# Side-chain changes at the interface of an antibody Fv and a Hyphomicrobiales protein

Target sequence: MTPLQLKLKPERRTLAITWEGGDISLLPASELRRRSRAAQAVRASLDGRETDFDDVMVTGIEPIGSYAVRLVFSDGHDRGIYPWQYLREIADSLA

Starting Fv: VH: QVQLQQSGPRLVRPSQTLSLTCAISGDSISSSSSVWSWIRQSPSRGLEWLGRTSYKSRWSKDYAVSVKSRITVNPDTSRNQFTLQLNSVTPEDTALYYCARGGDRSSSGDFYFAYWGQGTLVTVSS VL: QSALTQPASVSGSPGQSITISCTGTSSVVEYLELLSWYQQHPDKAPKVLLYEVSKRPSGVSSRFSGSKSGNTASLTISGLQAEDQADYHCSSLADGYTLVFGGGTKLTVL

Predicted starting complex, target first:
Amino acid sequence: MTPLQLKLKPERRTLAITWEGGDISLLPASELRRRSRAAQAVRASLDGRETDFDDVMVTGIEPIGSYAVRLVFSDGHDRGIYPWQYLREIADSLA
Amino acid sequence: QVQLQQSGPRLVRPSQTLSLTCAISGDSISSSSSVWSWIRQSPSRGLEWLGRTSYKSRWSKDYAVSVKSRITVNPDTSRNQFTLQLNSVTPEDTALYYCARGGDRSSSGDFYFAYWGQGTLVTVSS
Amino acid sequence: QSALTQPASVSGSPGQSITISCTGTSSVVEYLELLSWYQQHPDKAPKVLLYEVSKRPSGVSSRFSGSKSGNTASLTISGLQAEDQADYHCSSLADGYTLVFGGGTKLTVL
Repeated sequence: MTPLQLKLKPERRTLAITWEGGDISLLPASELRRRSRAAQAVRASLDGRETDFDDVMVTGIEPIGSYAVRLVFSDGHDRGIYPWQYLREIADSLA
Repeated sequence: QVQLQQSGPRLVRPSQTLSLTCAISGDSISSSSSVWSWIRQSPSRGLEWLGRTSYKSRWSKDYAVSVKSRITVNPDTSRNQFTLQLNSVTPEDTALYYCARGGDRSSSGDFYFAYWGQGTLVTVSS
Repeated sequence: QSALTQPASVSGSPGQSITISCTGTSSVVEYLELLSWYQQHPDKAPKVLLYEVSKRPSGVSSRFSGSKSGNTASLTISGLQAEDQADYHCSSLADGYTLVFGGGTKLTVL
């Protein structure tokens, strides 16, 4: 499943994904940040403290080959790699 | 033509710090699409990525879990080189050490090793 | 390495095709599109053969090709030649934003 377009809303707090077939997903930056697999081990070490990402914005989008994007966040996190299938999984879980 | 030239001591005593240098020619260490890694090779562990430094608007570092508490990889922009420091070495750190550069201008260039140094065999023993 | 598994050795005769596998665990499987292959002759540094599974850098022979199915990537060497006798390594991004290598495969040309 390959997106036709990825677009940040003007506030940079929502990533809009247009999929093949015209389906559109709206992914909050906070959810993308919370679900970064690069951050999972760090989150486990902060056990007992839920990190609030409500103010987080996406500040950069870098394509990785033809299969994924790297997202850069306003809190300095730039290690999140999101394959298209993972973005779809996140979108489906929020629907 | 990118070339990586390694230097540093070949014998290090246990508990000391292993320090290696990788000098770069034909490219700039602060190139925004470049990633600079250290990799080692031993008969028991094969090839093992240790860590890297990269520049994407700011300097960043990534380290393998196995060495994260002991490793530092630093760029030196004035000398166009980068270094490896590995603290508190044991004989298990005996290996052939390589520096490497990622791929050119590709969105995936961060994730493979296109250019390699000549290798430095480091022995950790009394 | 347990995250990427390669056979310890493979062999083939000149002119034949051979395939070397690289199988990823759950920690690498979602990143296998970023898998790369390296050739290493004795006493030499590794040399990249393929990146992104199947892409060849300039100067690498079209005899080297790559594919992926499920959790396994494959390097195929066609028209096997004596100089292909070497060690072959796979590498991929893994969970935690780290790079990993397979254990390596020794190819013998008989």

The target is a gamma-butyrobetaine hydroxylase-like N-terminal domain-containing protein from Hyphomicrobiales. At the site, its strands present hydrophobic Pro63, Ile64, Tyr67, Ile81 and Pro83 alongside charged Glu62 and Arg70, while loops contribute Arg37, Ala38, Gly65, Asp78 and Arg79.

Binder residues are marked HC (heavy chain) or LC (light chain) and are numbered sequentially along each chain; unmarked residues belong to the target. Every structure and binding effect here is computed, not measured. Each step modifies the incumbent, the best design so far, and is compared with it.

## 1. LC Glu52→Asn

What LC Glu52→Asn produces is much weaker predicted binding. The CDR-L2 glutamate only grazes Gly65 and Ser66, yet with asparagine the Fv cannot be placed reliably on the target. Such slight contacts do not explain so large a loss. The starting design remains the incumbent.

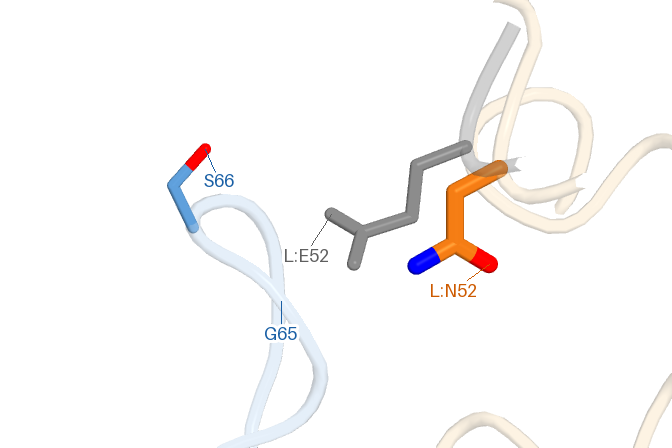
LC Glu52→Asn near Gly65 and Ser66, with the old side chain gray, the new one orange and target residues blue. Here and below, any dashes link polar atoms that lie close in one sampled model; the text follows the consensus of the predictions, so the two can differ.

## 2. LC Tyr97→Gln

LC Tyr97→Gln is likely, relative to the incumbent, to be highly detrimental to binding. The CDR-L3 tyrosine rests against Arg79 and Ile81, whereas the glutamine variant has no well-defined binding mode. An aromatic ring offers a broad face to both arginine and aliphatic side chains, which a flexible amide probably cannot replace. The change is dropped.

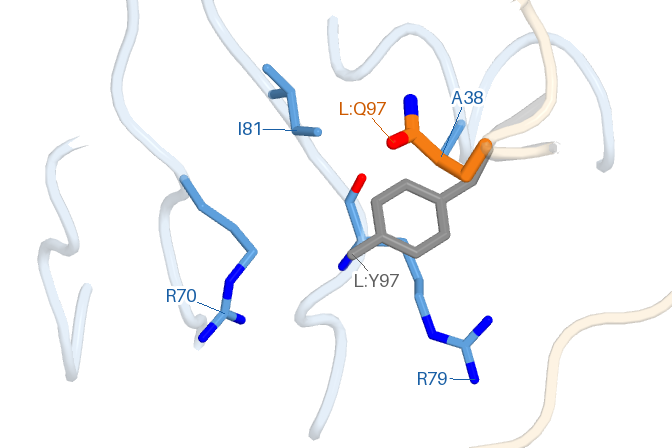
LC Tyr97→Gln with target Ala38, Arg70, Arg79 and Ile81.

## 3. LC Glu30→Asp

Introducing LC Glu30→Asp gives no appreciable shift in predicted binding. In CDR-L1, both acids form a salt bridge with Arg37 and lie near the like-charged Glu89. The shorter aspartate gives up packing against Arg37, apparently at little cost, and leaves the same mix of attraction and repulsion. Glutamate stays.

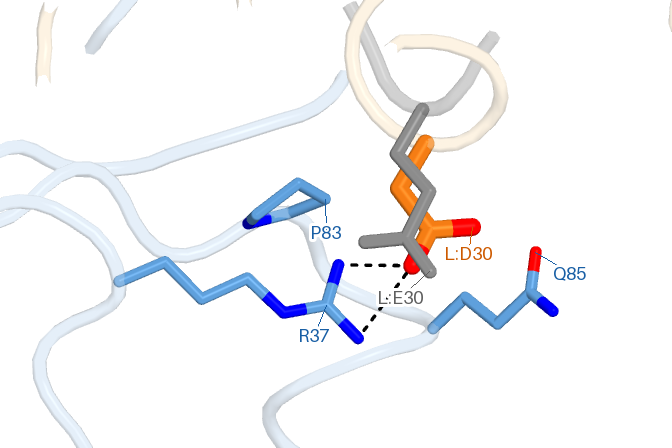
LC Glu30→Asp with target Arg37, Pro83 and Gln85.

## 4. HC Ser107→Pro and LC Tyr97→Arg

The HC Ser107→Pro, LC Tyr97→Arg mutant should bind far less avidly than the incumbent. Beforehand, the CDR-H3 serine hydrogen-bonds to the Pro63 backbone and the tyrosine lies against Arg79 and Ile81; afterwards, no dependable complex emerges. Proline lacks the hydroxyl and constrains the loop, while arginine brings positive charge toward Arg79. Either could be responsible, and neither is kept.

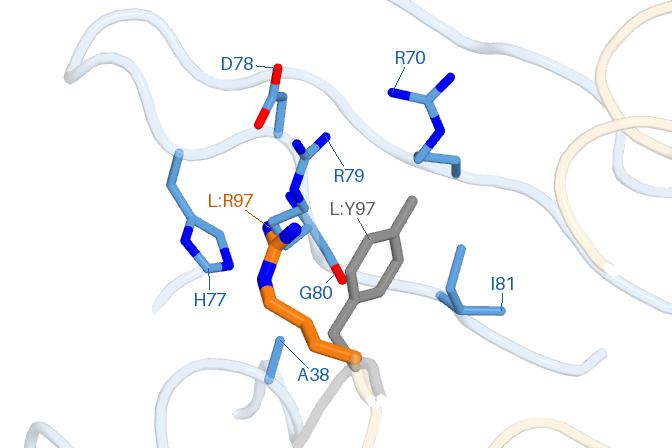
LC Tyr97→Arg laid onto the incumbent's pose, with target residues including Arg70, Asp78, Arg79 and Ile81.

## 5. HC Ser107→Asn

What HC Ser107→Asn produces is essentially unaltered computed binding. Asparagine preserves the hydrogen bond to the Pro63 backbone and adds packing against Pro63 and Ile64. Elsewhere, LC Gly96 gains a main-chain hydrogen bond with Arg37. The extra contacts bring no evident advantage, and serine stays.

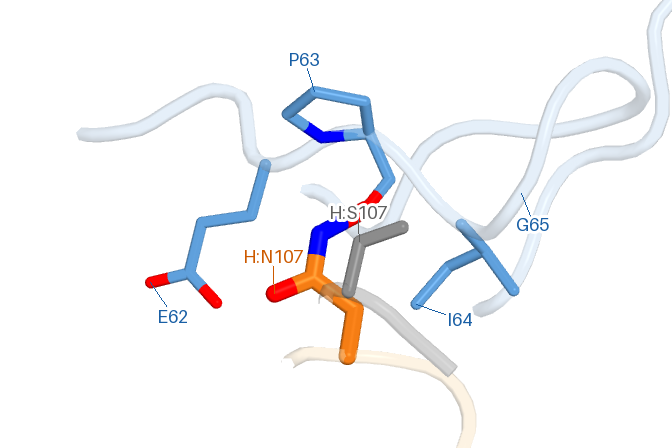
HC Ser107→Asn beside target Glu62, Pro63, Ile64 and Gly65.

## 6. LC Tyr97→Val

LC Tyr97→Val is expected to be severely detrimental to binding. Without the ring that meets Arg79 and Ile81, the Fv again has no trustworthy placement. Valine is hydrophobic but short, so this result and the glutamine result together suggest a need for tyrosine's reach and flat surface. The incumbent stands.

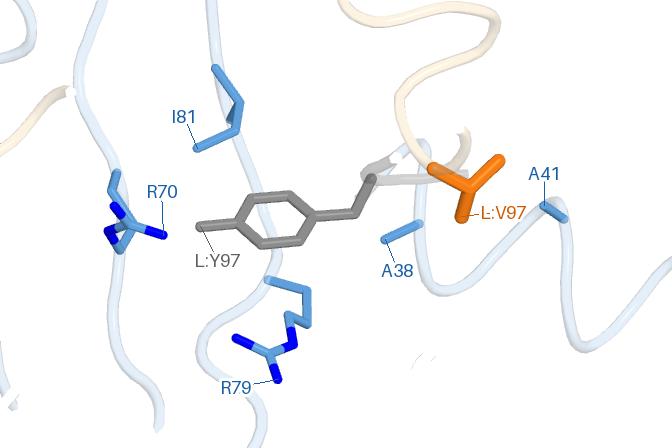
LC Tyr97→Val with target residues including Arg70, Arg79 and Ile81.

## 7. HC Asp110→Asn and HC Phe111→Met

Introducing HC Asp110→Asn with HC Phe111→Met gives a steep decline in predicted binding. In the incumbent's CDR-H3, the aspartate forms a salt bridge with Arg70 and the phenylalanine contacts Ile64. The variant's position on the target is uncertain. A charge and an aromatic ring disappear together, so their shares of the loss cannot be separated. Both changes are discarded.

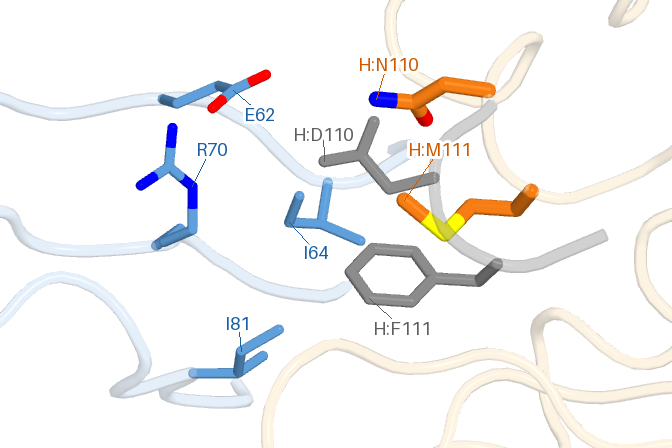
HC Asp110→Asn and HC Phe111→Met with target Glu62, Ile64, Arg70 and Ile81.

## 8. LC Glu52→Leu

The LC Glu52→Leu mutant should bind about as well as the incumbent. Leucine brushes Ile64 and Gly65, where glutamate brushes Gly65 and Ser66. The salt bridge from HC Arg58 to Asp78 and the packing of LC Tyr31 against Ile81 are lost, but so is the like-charge approach of LC Glu30 to Glu89. A charge at LC position 52 thus seems dispensable in this background, though the contacts do not reveal why leucine is tolerated and asparagine is not. Glutamate is retained.

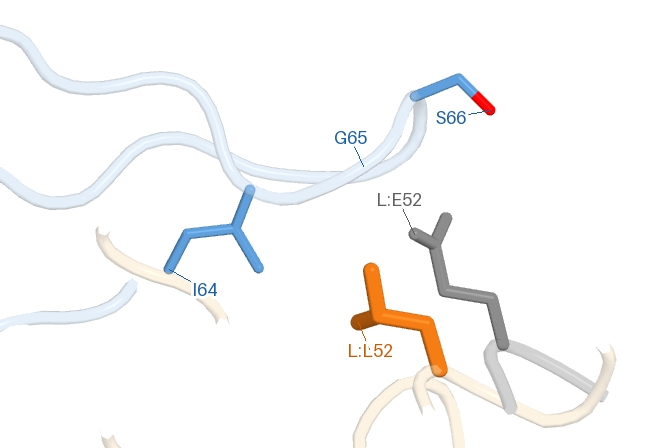
LC Glu52→Leu beside target Ile64, Gly65 and Ser66.

## 9. HC Lys56→Tyr

What HC Lys56→Tyr produces is far weaker modelled binding. The CDR-H2 lysine sits close to Arg70, a seemingly unfavorable pairing, yet the tyrosine variant yields no convincing complex. The lysine may benefit from nearby Glu62, or the ring may fit poorly. The change is not adopted.

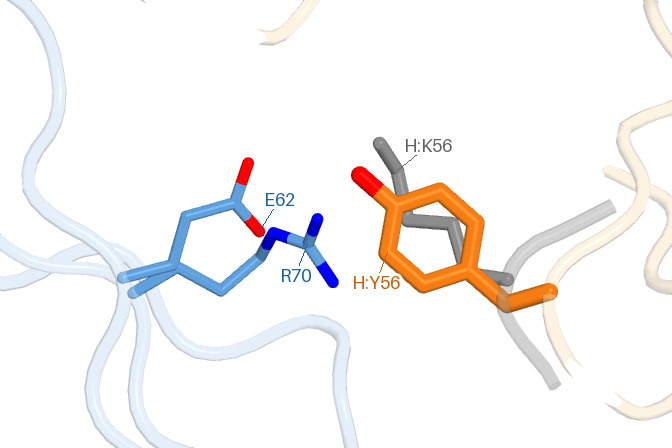
HC Lys56→Tyr laid onto the incumbent's pose, with target Glu62 and Arg70.

## 10. HC Ser107→Leu

HC Ser107→Leu is likely neutral for binding relative to the incumbent. Leucine exchanges the hydrogen bond to the Pro63 backbone for packing against Glu62, Ile64 and Arg70. Since serine, asparagine and leucine fare alike, this position appears to accept either polar or nonpolar contact. Serine stays.

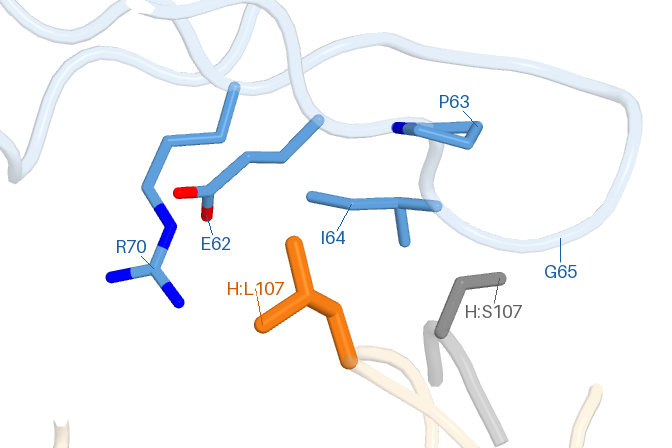
HC Ser107→Leu with target residues including Glu62, Pro63, Ile64 and Arg70.

## 11. LC Glu30→Phe

Introducing LC Glu30→Phe gives an improvement in predicted binding. The salt bridge to Arg37 goes, but the ring still lies against that residue and also meets Tyr86 and Glu89. Arg37 additionally gains packing from LC Asp95 and a main-chain hydrogen bond with LC Gly96. Broader packing and relief of the repulsion from Glu89, which aspartate leaves in place, plausibly outweigh the lost ion pair. This variant becomes the incumbent.

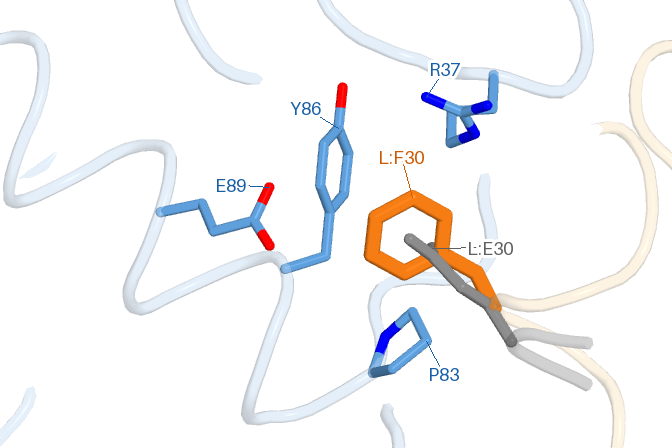
LC Glu30→Phe with target Arg37, Pro83, Tyr86 and Glu89.

## 12. HC Asp110→Glu and LC Glu33→Asp

The HC Asp110→Glu, LC Glu33→Asp mutant should bind more avidly than the incumbent. In that incumbent, HC Asp110 no longer holds a steady target contact; glutamate, one methylene longer, makes the salt bridge to Arg70. In CDR-L1, the shortened acid at LC position 33 still rests against Tyr67.

Elsewhere, LC Tyr31 gains contact with Pro83 and LC Glu52 hydrogen-bonds to Tyr67, while LC Phe30 loses its packing against Arg37, Tyr86 and Glu89. Neither change is tested alone, so the gain belongs to the pair, and both are carried forward.

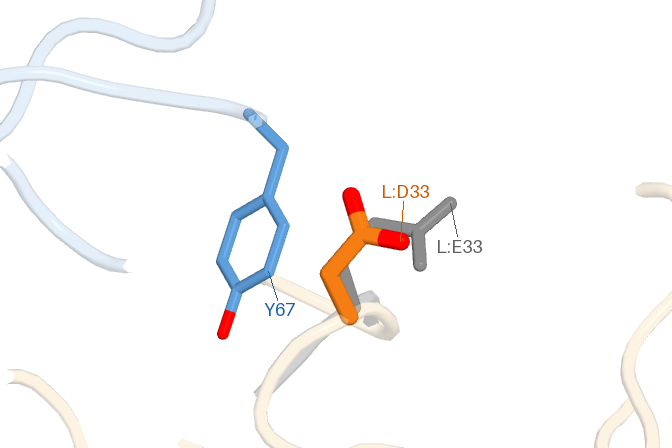
LC Glu33→Asp beside target Tyr67.

## 13. LC Gly96→Ala

What LC Gly96→Ala produces is practically unchanged predicted binding. The CDR-L3 glycine shares a main-chain hydrogen bond with Arg37, whereas alanine makes only glancing contact with Ala41. That bond appears to matter little, consistent with step 5, where it forms without benefit. Glycine is retained.

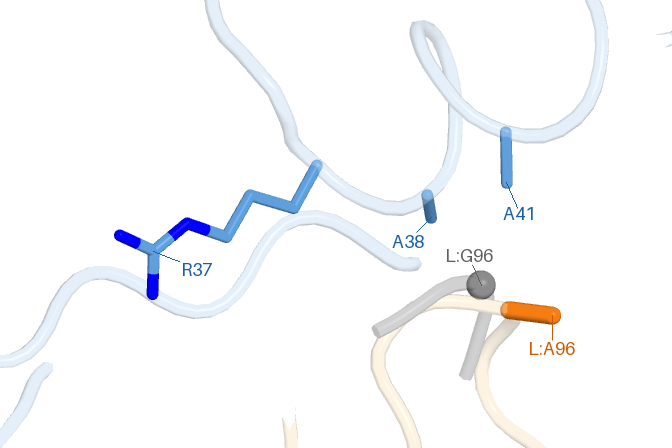
LC Gly96→Ala with target Arg37, Ala38 and Ala41.

## 14. LC Asp33→Leu and LC Glu52→Arg

LC Asp33→Leu with LC Glu52→Arg is likely to be strongly detrimental to binding. Leucine keeps the packing against Tyr67 and adds a backbone hydrogen bond to it. Arginine, however, only skims Gly65 and Tyr67, forfeiting glutamate's hydrogen bond and packing with Tyr67. LC Phe30 gains contact with Arg37, Gln85 and Tyr86, while HC Phe111 loses Ile81. Removing two acids around Tyr67 may be costly, but this step cannot apportion the loss. The pair is dropped.

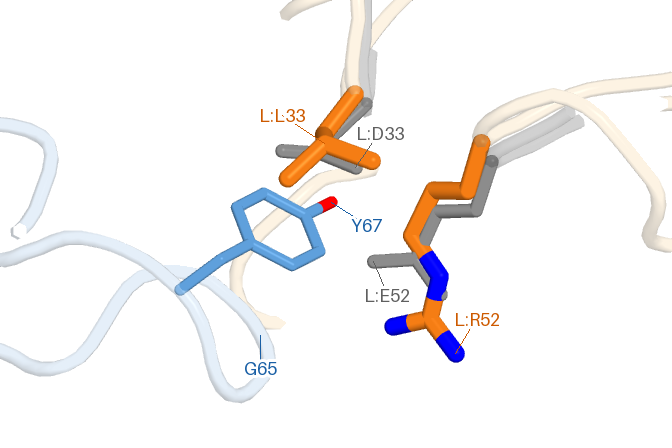
LC Asp33→Leu and LC Glu52→Arg with target Gly65 and Tyr67.

## 15. LC Asp33→Leu

Introducing LC Asp33→Leu alone gives a large decline in computed binding. Both side chains lie against Tyr67, and the leucine variant even adds a backbone hydrogen bond, so the contacts do not account for the result. A polar or acidic group may simply suit this position better. Leucine alone suffices for a large loss, leaving the effect of arginine in step 14 unresolved. Aspartate stays.

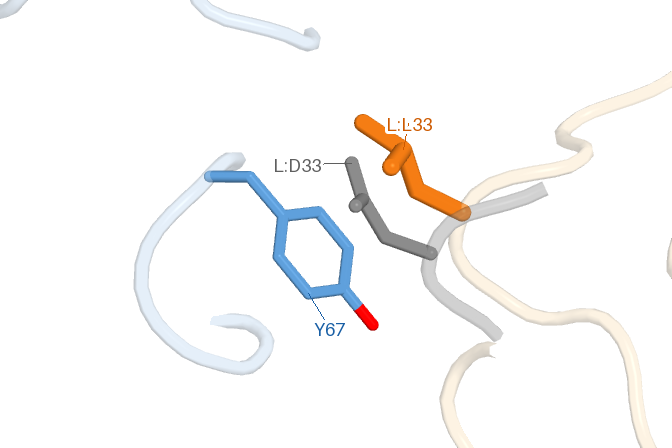
LC Asp33→Leu beside target Tyr67.

## 16. HC Ser108→Thr

The HC Ser108→Thr mutant should bind more avidly than the incumbent. The CDR-H3 serine scarcely reaches Tyr67, whereas threonine settles against Ile64, and LC Asp33 gains a backbone hydrogen bond to Tyr67. The added methyl group probably supplies nonpolar surface for Ile64 without sacrificing the hydroxyl. The change is kept.

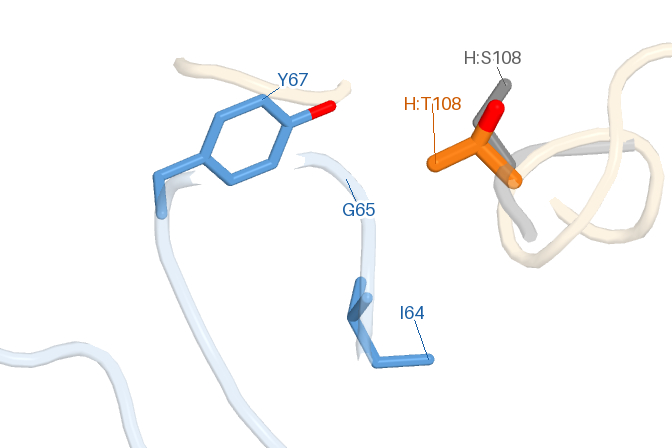
HC Ser108→Thr with target Ile64, Gly65 and Tyr67.

## The final design

The best design combines LC Glu30→Phe, LC Glu33→Asp, HC Ser108→Thr and HC Asp110→Glu. It is predicted to bind far better than the starting Fv, and its interface is modelled with confidence.

Final Fv: VH: QVQLQQSGPRLVRPSQTLSLTCAISGDSISSSSSVWSWIRQSPSRGLEWLGRTSYKSRWSKDYAVSVKSRITVNPDTSRNQFTLQLNSVTPEDTALYYCARGGDRSSTGEFYFAYWGQGTLVTVSS VL: QSALTQPASVSGSPGQSITISCTGTSSVVFYLDLLSWYQQHPDKAPKVLLYEVSKRPSGVSSRFSGSKSGNTASLTISGLQAEDQADYHCSSLADGYTLVFGGGTKLTVL

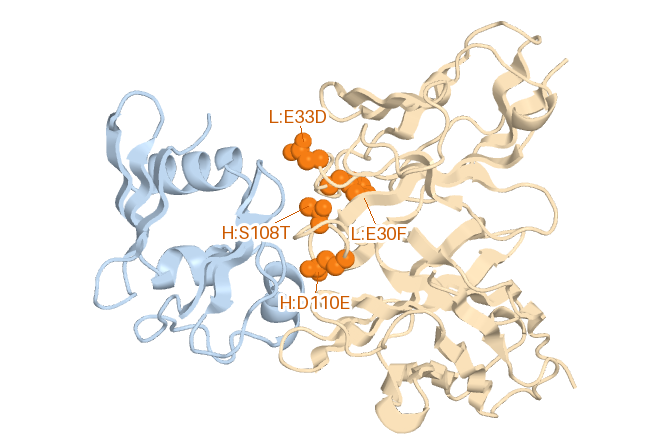
The final complex, with the target pale blue, the binder pale orange and side chains that differ from the start as orange spheres.

## What this target wants from a binder

The predictions favor aromatic and other nonpolar groups over the target's strands. HC Thr108, HC Phe111 and LC Leu34 cover Ile64, while HC Phe111, LC Tyr31 and LC Tyr97 meet Ile81. LC Tyr97, which also engages Arg70 and Arg79, has the clearest support, since every variant lacking it fares far worse.

Around this patch, the modelled interface pairs opposite charges: HC Glu110 with Arg70, HC Lys56 with Glu62, HC Arg58 with Asp78 and HC Asp62 with Arg79, although the last two binder positions are never varied. The longer acid at HC position 110 is favored together with the shorter one at LC position 33, which joins LC Glu52 at Tyr67. At LC position 30, phenylalanine is preferred to an acid, even though its own contacts do not persist.

The predictions argue against glutamine or valine at LC position 97, leucine at LC position 33, asparagine at LC position 52, tyrosine at HC position 56, and removing the acid and ring at HC positions 110 and 111 together. They allow more latitude at HC position 107, which accepts serine, asparagine or leucine, and at LC position 96, which accepts glycine or alanine.